# Designing a minibinder for desulfoferrodoxin

The target is bacterial desulfoferrodoxin: MVCCGQPMQHVTAKTADQGKEKHVPVIETIDGGIKVKVGGIPHPMAEEHYIEWVEILVDGKAYRQFLNPGQTPEAVFNMAPDGVKVREFCNVHGLWEGTNA

The starting binder is: DLEELKREIKRIVLEKFGIEARERGENGLIVSEDGSEKNPLFFISVWEEYIAIQLNRDHSLYKFRSKRAFLEYLRALQ

Predicted starting complex, target first:
Amino acid sequence: MVCCGQPMQHVTAKTADQGKEKHVPVIETIDGGIKVKVGGIPHPMAEEHYIEWVEILVDGKAYRQFLNPGQTPEAVFNMAPDGVKVREFCNVHGLWEGTNA
Amino acid sequence: DLEELKREIKRIVLEKFGIEARERGENGLIVSEDGSEKNPLFFISVWEEYIAIQLNRDHSLYKFRSKRAFLEYLRALQ
């Protein structure tokens, strides 16, 4: 038996939950920016299972907001670029992304 | 324990990069040359089950299920 359990994993973003939108970020345009919600039904924000951060990627730069257990799983960014890529990281379920295009 | 691991990570970062890693919440460590969260060199998330690191240069995220493997990676990191 080959014990090649790789201790290091490159995490790739997931883009869709079939029939569910719990992790895929929902992007809402607001005055002067955007609000990112995780997800269409708010994700749990318990100590052992929560969204650690939400970020937007604009022109190769990341703008990240960190969340804590007990918070509403959402973040507001004071910029509204067209076609923004948004990512969020769940400590249990990994990396998820969406776009406002 | 997580606090002991965070202390070891901070020690390595200081020795290697000359930077005092800053705690963010209970599980996060931010490594930034200017103290800013905007463009850190990297961000480390430390959990019982894994350690994750996100690199600023390409926004790649890597997960390690072994504390030893993560520390070896960190010591080799440019």

All structures and binding effects described here are computed predictions, and none has been measured.

1. What does p.Lys63Leu do in binder strand 5? Predicted affinity decreases, so the starting design remains the baseline, the best design so far. Leucine keeps the backbone hydrogen bond to target Gln9 and adds packing on target Val11, while binder Leu61 reaches target Leu95. These contacts do not explain the loss.

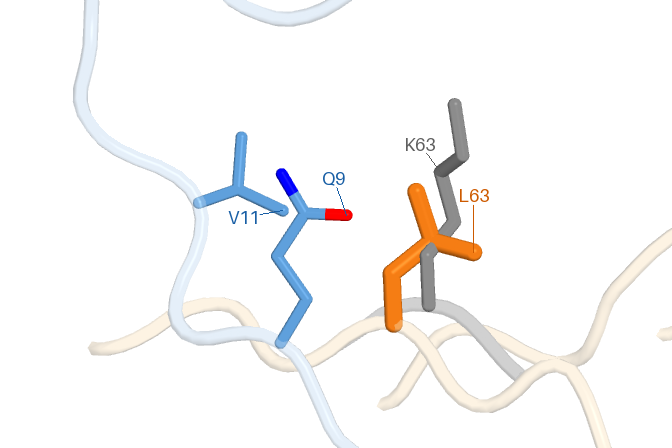
The p.Lys63Leu edit beside target Gln9 and Val11, with the old side chain gray, the new one orange and target residues blue. Each close-up shows one of several predicted models, with close polar atoms joined by dashes; the text goes by what most predictions agree on, which may be fewer bonds.

2. How does a variant with p.Lys38Ile in a loop and p.His59Gln in strand 5 fare? It comes out behind in the prediction. Ile38 packs on target Tyr63, but Gln59 gives up histidine's contacts with target Gly60, Lys61 and Ala62, keeping only Leu57 and Arg87. Hydrogen bonds from binder Ser45 and Tyr50 also disappear. Either edit could be responsible, and neither is kept.

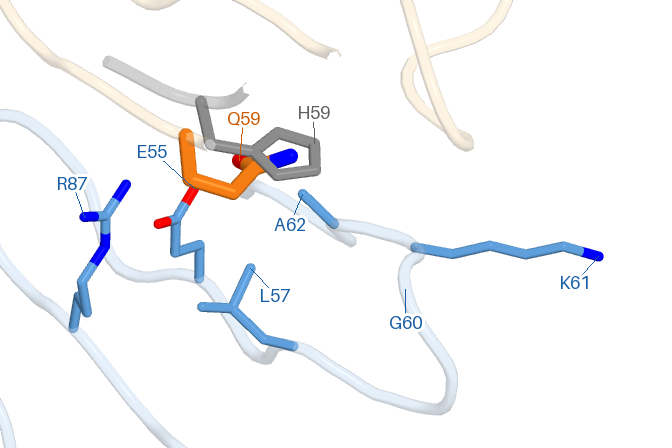
The p.His59Gln edit with target Leu57, Gly60, Lys61, Ala62 and Arg87.

3. What follows from combining p.Phe43Leu in strand 3 with p.Arg65Gln in a loop? Computed binding goes down, and both are dropped. In the baseline, binder Phe43 lies against target Phe66, and binder Arg65 forms a backbone hydrogen bond with target Pro7. Losing the aromatic ring may matter, but the variant has no reliable modelled placement to show this.

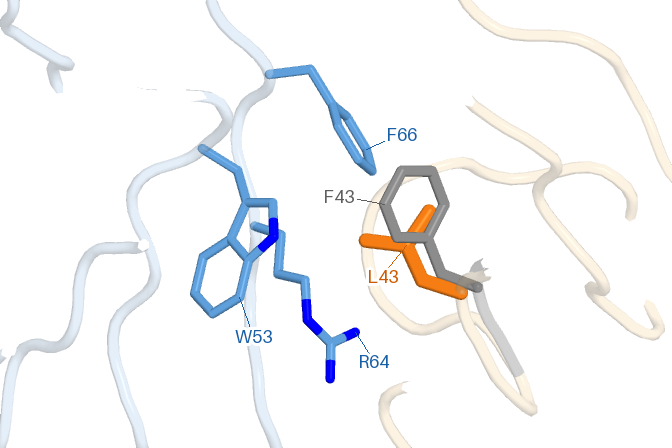
The p.Phe43Leu edit near target Trp53, Arg64 and Phe66.

4. What about p.Glu37Gln in a loop with p.Ala69Ser in helix 2? The pair is predicted to destabilize the complex and is set aside. Binder Glu37 rests on target Phe66, and binder Ala69 on target Pro7. The edits remove a charge and add a hydroxyl at these nonpolar contacts, but the variant's position is too uncertain to trace either effect.

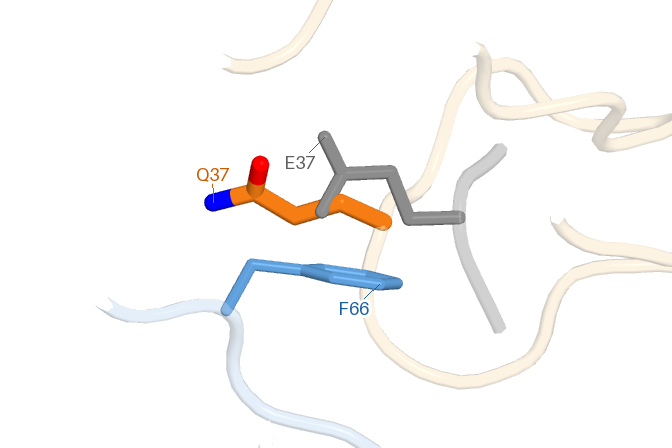
The p.Glu37Gln edit beside target Phe66.

5. How do p.Arg24Trp in strand 1 and p.Ser45Thr in strand 3 affect the binder? Predicted affinity falls, leaving the baseline unchanged. Binder Arg24 packs on target Phe66 and hydrogen-bonds to its backbone, while binder Ser45 hydrogen-bonds to target Glu52. Tryptophan lacks arginine's flexible reach, and threonine adds a branch. Either might fit poorly, though no dependable binding arrangement emerges.

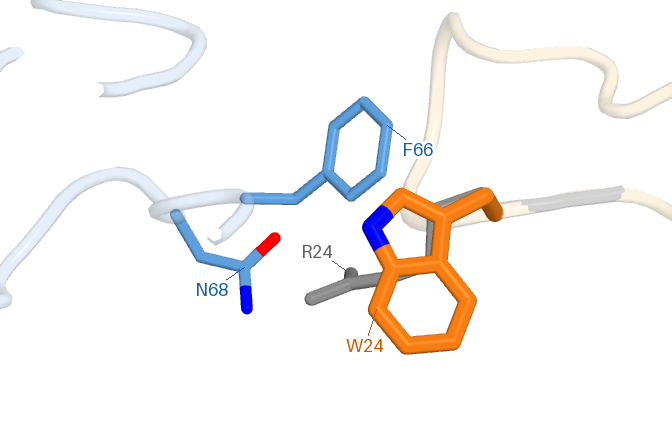
The p.Arg24Trp edit near target Phe66 and Asn68, with the variant laid onto the earlier design's pose.

6. What happens with p.Asn56Asp in a loop and p.Leu61Val in strand 5? Computed binding goes up, and both edits enter the baseline. Val61 retains the backbone hydrogen bond and packing with target Val11, and trades target Trp53 and Phe89 for Leu95. Asp56 grazes target Arg64, where asparagine had no consistent contact, and binder Phe43 now reaches target Trp53. Valine's preference for strands and aspartate's negative charge could each help, but their contributions cannot be separated.

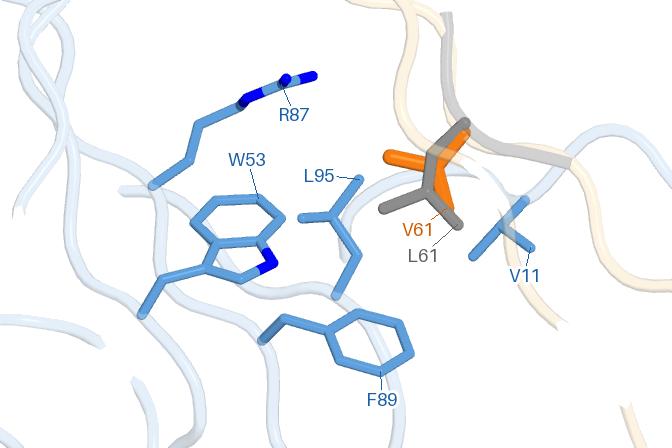
The p.Leu61Val edit with target Val11, Trp53, Phe89 and Leu95.

7. Where do p.Glu37Asp and the strand 4 edit p.Ala52Glu leave the design? They leave it far behind in the prediction, and neither is retained. Aspartate shortens a side chain that rested on target Phe66. Glutamate puts bulk and charge where binder Ala52 only brushed target Phe89. Both are plausible costs, but the modelled complex is too uncertain to confirm either.

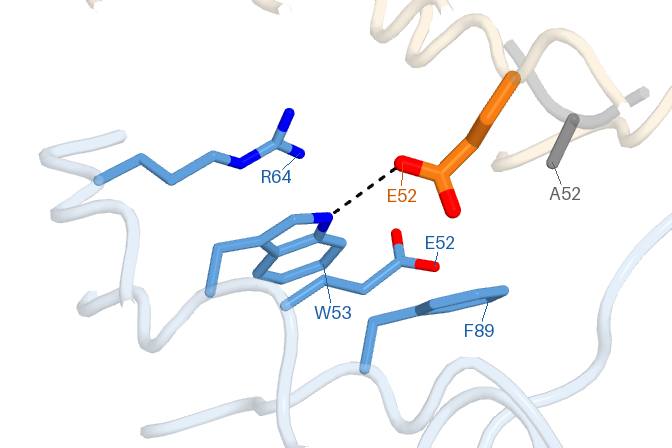
The binder's p.Ala52Glu edit near target Glu52, Trp53, Arg64 and Phe89.

8. What is the effect of p.Ser45Asp alone? Predicted affinity decreases sharply, and serine stays. Its hydroxyl can donate a hydrogen bond to target Glu52, whereas a charged aspartate cannot and would repel that residue. This explanation is inferred from chemistry, since the variant cannot be placed reliably.

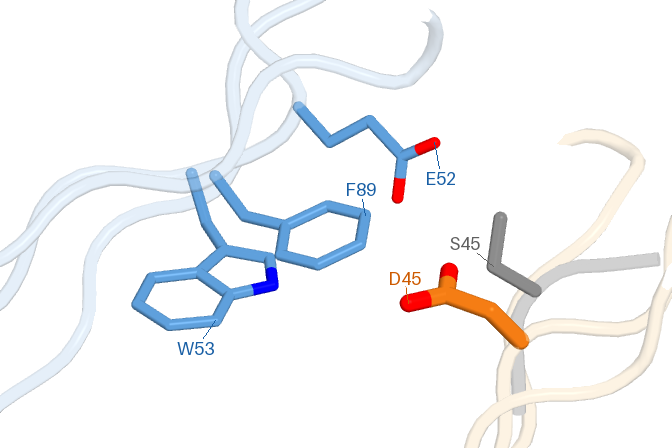
The p.Ser45Asp edit with target Glu52, Trp53 and Phe89.

9. How does p.Lys63Leu behave now that the baseline carries Asp56 and Val61? Computed binding is about the same, and the edit is not adopted. Here lysine packs on target Val11 and leucine does not. Both keep the backbone hydrogen bond to target Gln9, which needs no particular side chain.

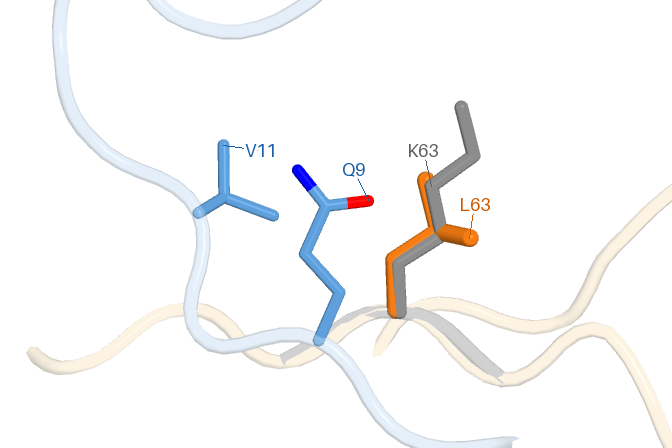
The p.Lys63Leu edit beside target Gln9 and Val11.

10. What does p.Ile30Lys do in strand 2? It is predicted to destabilize the complex greatly and is discarded. Binder Ile30 is one of several residues packed around target Phe66. A charged, flexible lysine probably covers that ring less well than a branched hydrocarbon, although the variant gives no trustworthy arrangement to inspect.

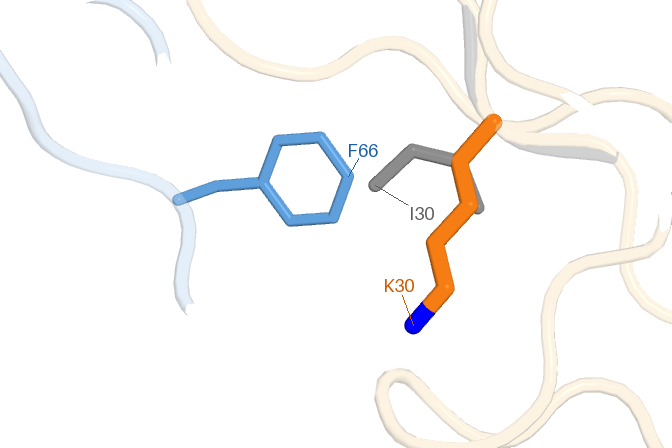
The p.Ile30Lys edit near target Phe66, with the variant laid onto the earlier design's pose.

11. And p.Gly28Ile, on the same strand? This variant comes out ahead in the prediction and becomes the baseline. Glycine made no lasting contact, whereas isoleucine packs on target Glu52 and Phe66. Binder Phe43 also gains target Arg64, though binder Gln54 loses its hydrogen bond to target Glu55 and its packing on Arg64. Filling space beside Phe66 with a strand-favoring nonpolar residue seems to outweigh those losses.

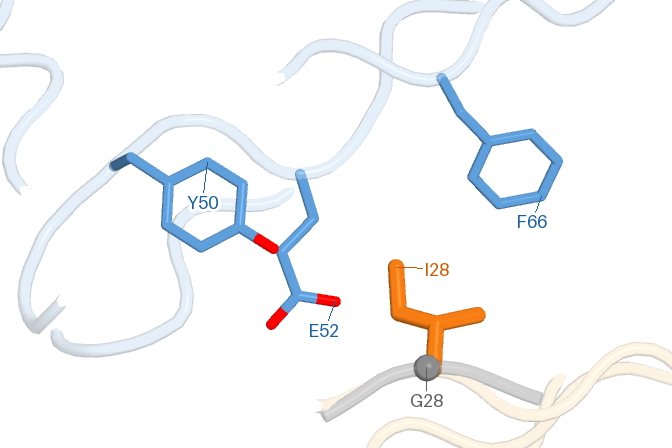
The p.Gly28Ile edit with target Tyr50, Glu52 and Phe66.

12. What comes of p.Phe43Met? Computed binding goes down, so phenylalanine remains. Methionine touches the same target residues, Trp53, Arg64 and Phe66. Binder Gln54 regains its hydrogen bond to target Glu55, but binder Arg24 loses its bond to the target Phe66 backbone. A flat, rigid ring may fit among these neighbors better than a flexible chain.

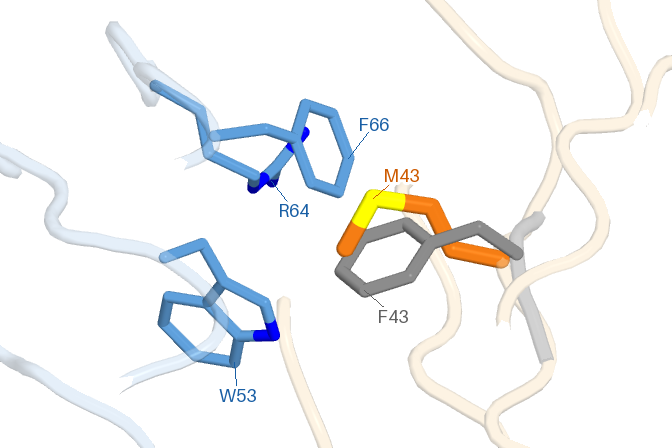
The p.Phe43Met edit among target Trp53, Arg64 and Phe66.

13. With Ile28 in place, what does p.Lys63Leu do? Predicted affinity is essentially unchanged, and lysine is kept. Both residues pack on target Val11 and make the backbone hydrogen bond to target Gln9. On none of the three baselines does leucine offer a predicted advantage.

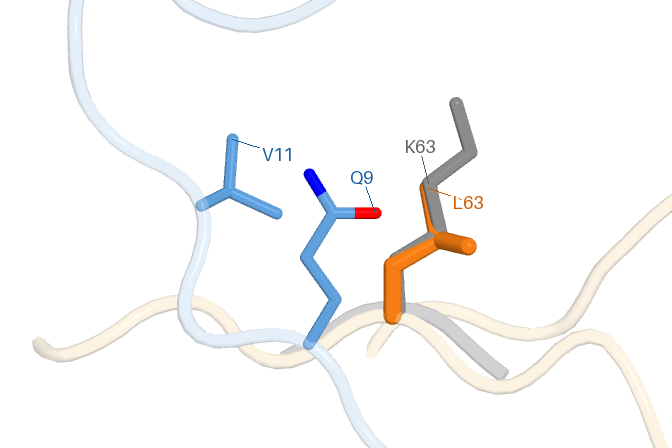
The p.Lys63Leu edit with target Gln9 and Val11.

14. What if p.Phe43Met is joined by p.Ser60Pro in strand 5? Computed binding drops steeply, and both edits are discarded. Met43 keeps the same three partners, and Pro60, like serine, only skims target His10. Binder His59, however, loses its hydrogen bond to the target Gly60 backbone. Because p.Phe43Met alone costs less on this baseline, proline appears to add harm, perhaps by distorting the strand that pairs with the target.

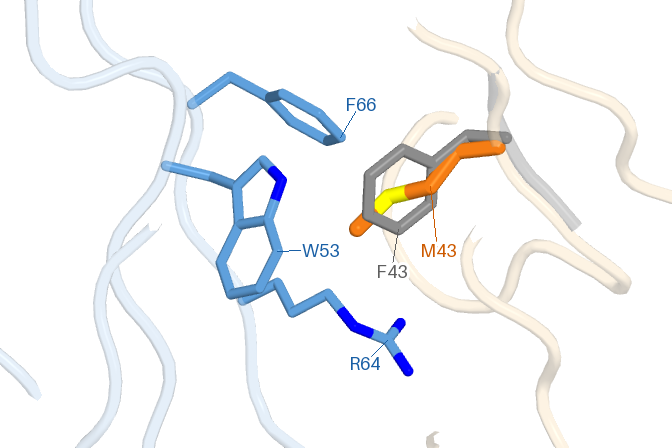
The p.Phe43Met edit of this variant, with target Trp53, Arg64 and Phe66.

15. How does p.Ser45Glu compare with the baseline? It comes out far behind in the prediction and is not kept. Glutamate hydrogen-bonds to target Trp53 and packs on target Phe89, but serine's bond to target Glu52 gives way to two negative charges close together. Binder Ile28 also loses contact with Glu52. Together with the aspartate result, this suggests that repulsion here outweighs added contacts.

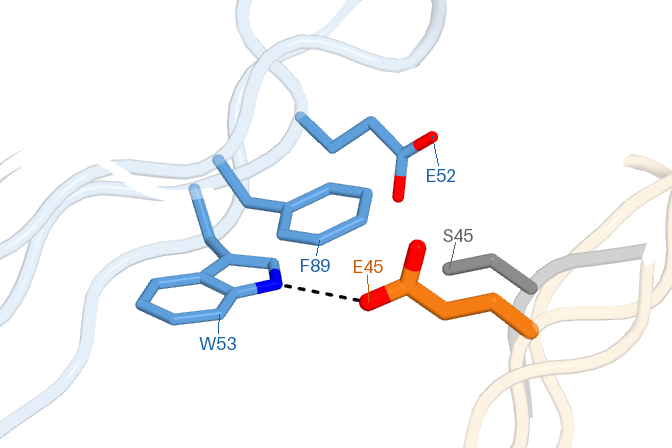
The p.Ser45Glu edit with target Glu52, Trp53 and Phe89.

16. What does p.Phe64Trp change in strand 5? Computed binding holds about level, and the baseline keeps phenylalanine. Either ring packs on target Met8. The site seems to have room for tryptophan, but the larger ring finds no new partner.

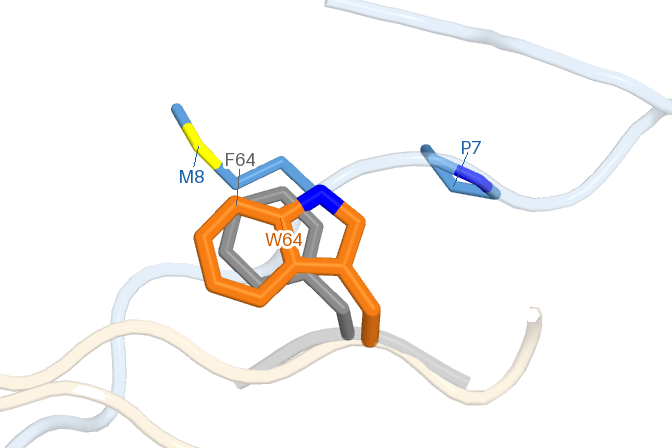
The p.Phe64Trp edit beside target Pro7 and Met8.

17. What results from p.Arg24Ala together with p.Phe43Ile? The pair is predicted to destabilize the complex severely, and the baseline stands. Alanine forfeits arginine's packing on target Phe66 and its hydrogen bonds to target Asn68 and the Phe66 backbone. Ile43 still meets target Arg64 and Phe66 but misses Trp53. Both edits strip contacts from one patch, so the blame may be shared.

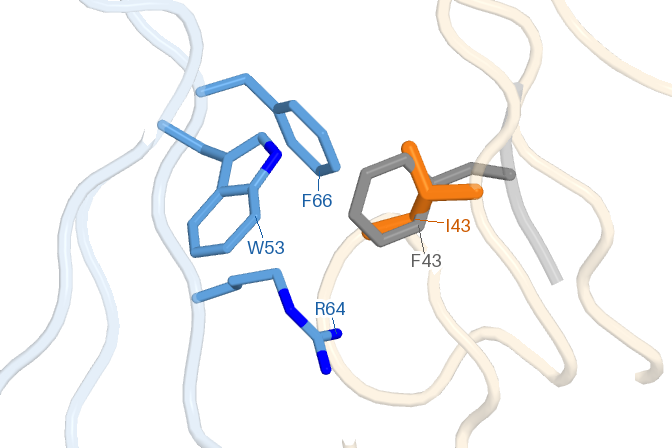
The p.Phe43Ile edit near target Trp53, Arg64 and Phe66.

18. How does the design respond to p.Gln54Tyr in strand 4? Predicted affinity increases, and tyrosine joins the baseline. Glutamine packed on target Trp53 and hydrogen-bonded to target Arg64. Tyrosine keeps both interactions, adds packing on target Glu55 and Arg64, and hydrogen-bonds to Glu55. Binder Asp56 now forms a salt bridge with Arg64 as well. A broad ring with a polar tip appears well suited to this partly aromatic, partly charged surface.

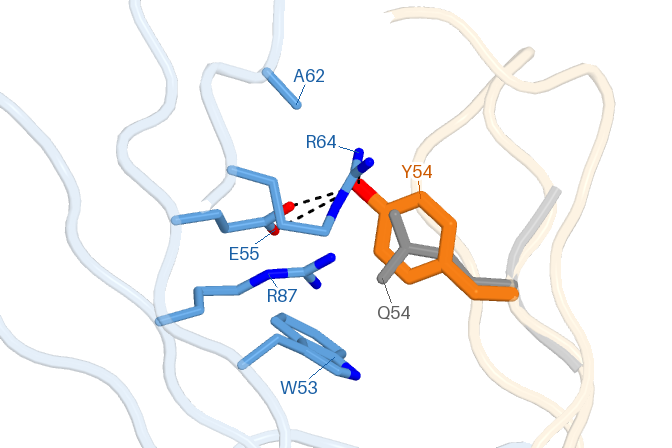
The p.Gln54Tyr edit with target Trp53, Glu55, Arg64 and Arg87.

19. What do p.Ile28Ser and p.Tyr54Phe do together? Computed binding goes down, so Ile28 and Tyr54 stay. Serine loses target Phe66 and hardly reaches target Glu52. Phenylalanine still packs on target Trp53 but, lacking the hydroxyl, loses both hydrogen bonds, along with the packing on target Glu55 and Arg64. This fits a role for both nonpolar bulk at 28 and the hydroxyl at 54, without isolating either.

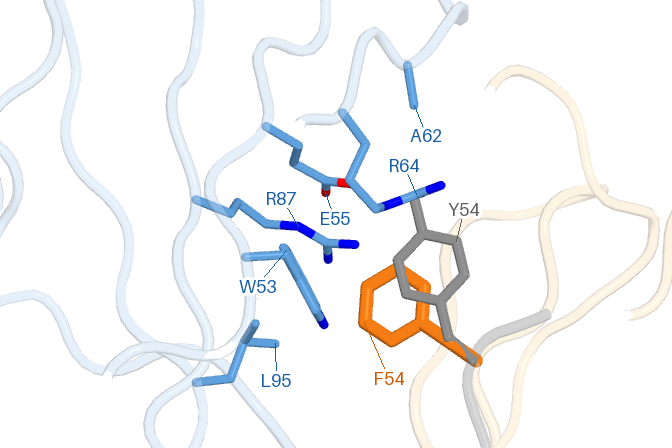
The p.Tyr54Phe edit with target Trp53, Glu55, Arg64 and Arg87.

The best design overall is variant 18, which carries p.Gly28Ile, p.Gln54Tyr, p.Asn56Asp and p.Leu61Val. It comes out far ahead of the starting design in the prediction, with a confidently modelled interface. Its sequence is: DLEELKREIKRIVLEKFGIEARERGENILIVSEDGSEKNPLFFISVWEEYIAIYLDRDHSVYKFRSKRAFLEYLRALQ

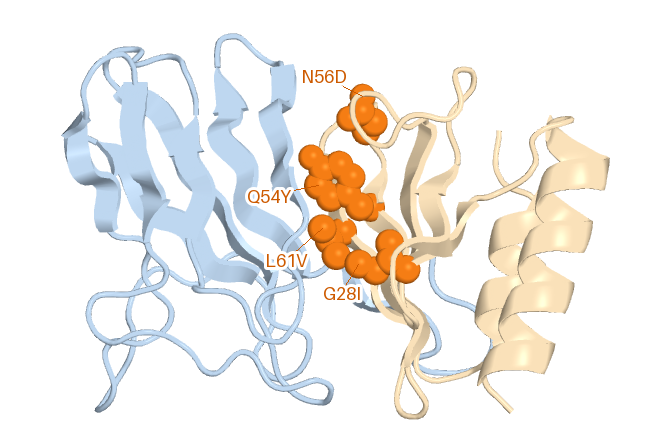
The whole final complex, with the target pale blue, the binder pale orange and side chains that differ from the start shown as orange spheres.

Against this target, the predictions favor close packing around target Phe66: isoleucine at binder positions 28 and 30 and an aromatic ring at 43. Binder Arg24 and Glu37 also meet this ring, though neither is edited alone. Nearby, they favor tyrosine at binder position 54, bridging target Trp53, Glu55 and Arg64, with binder Asp56 offering Arg64 an opposite charge. Facing target Glu52, they favor a small, neutral hydrogen-bond donor, serine, at binder position 45.

Binder strand 5 supplies the other anchor, pairing through the backbones of Val61 and Lys63 with target Val11 and Gln9. Binder His59 contacts target Leu57, Gly60, Lys61, Ala62 and Arg87, while binder Tyr62, Phe64 and Tyr73 cover target Met8. Leucine at binder position 63 and tryptophan at 64 bring no predicted gain.

The predictions argue against an acidic residue at binder position 45, lysine at 30, loss of the ring at 43 and, probably, proline at 60. They favor added contacts that match the target's local charge and shape while leaving the strand pairing intact.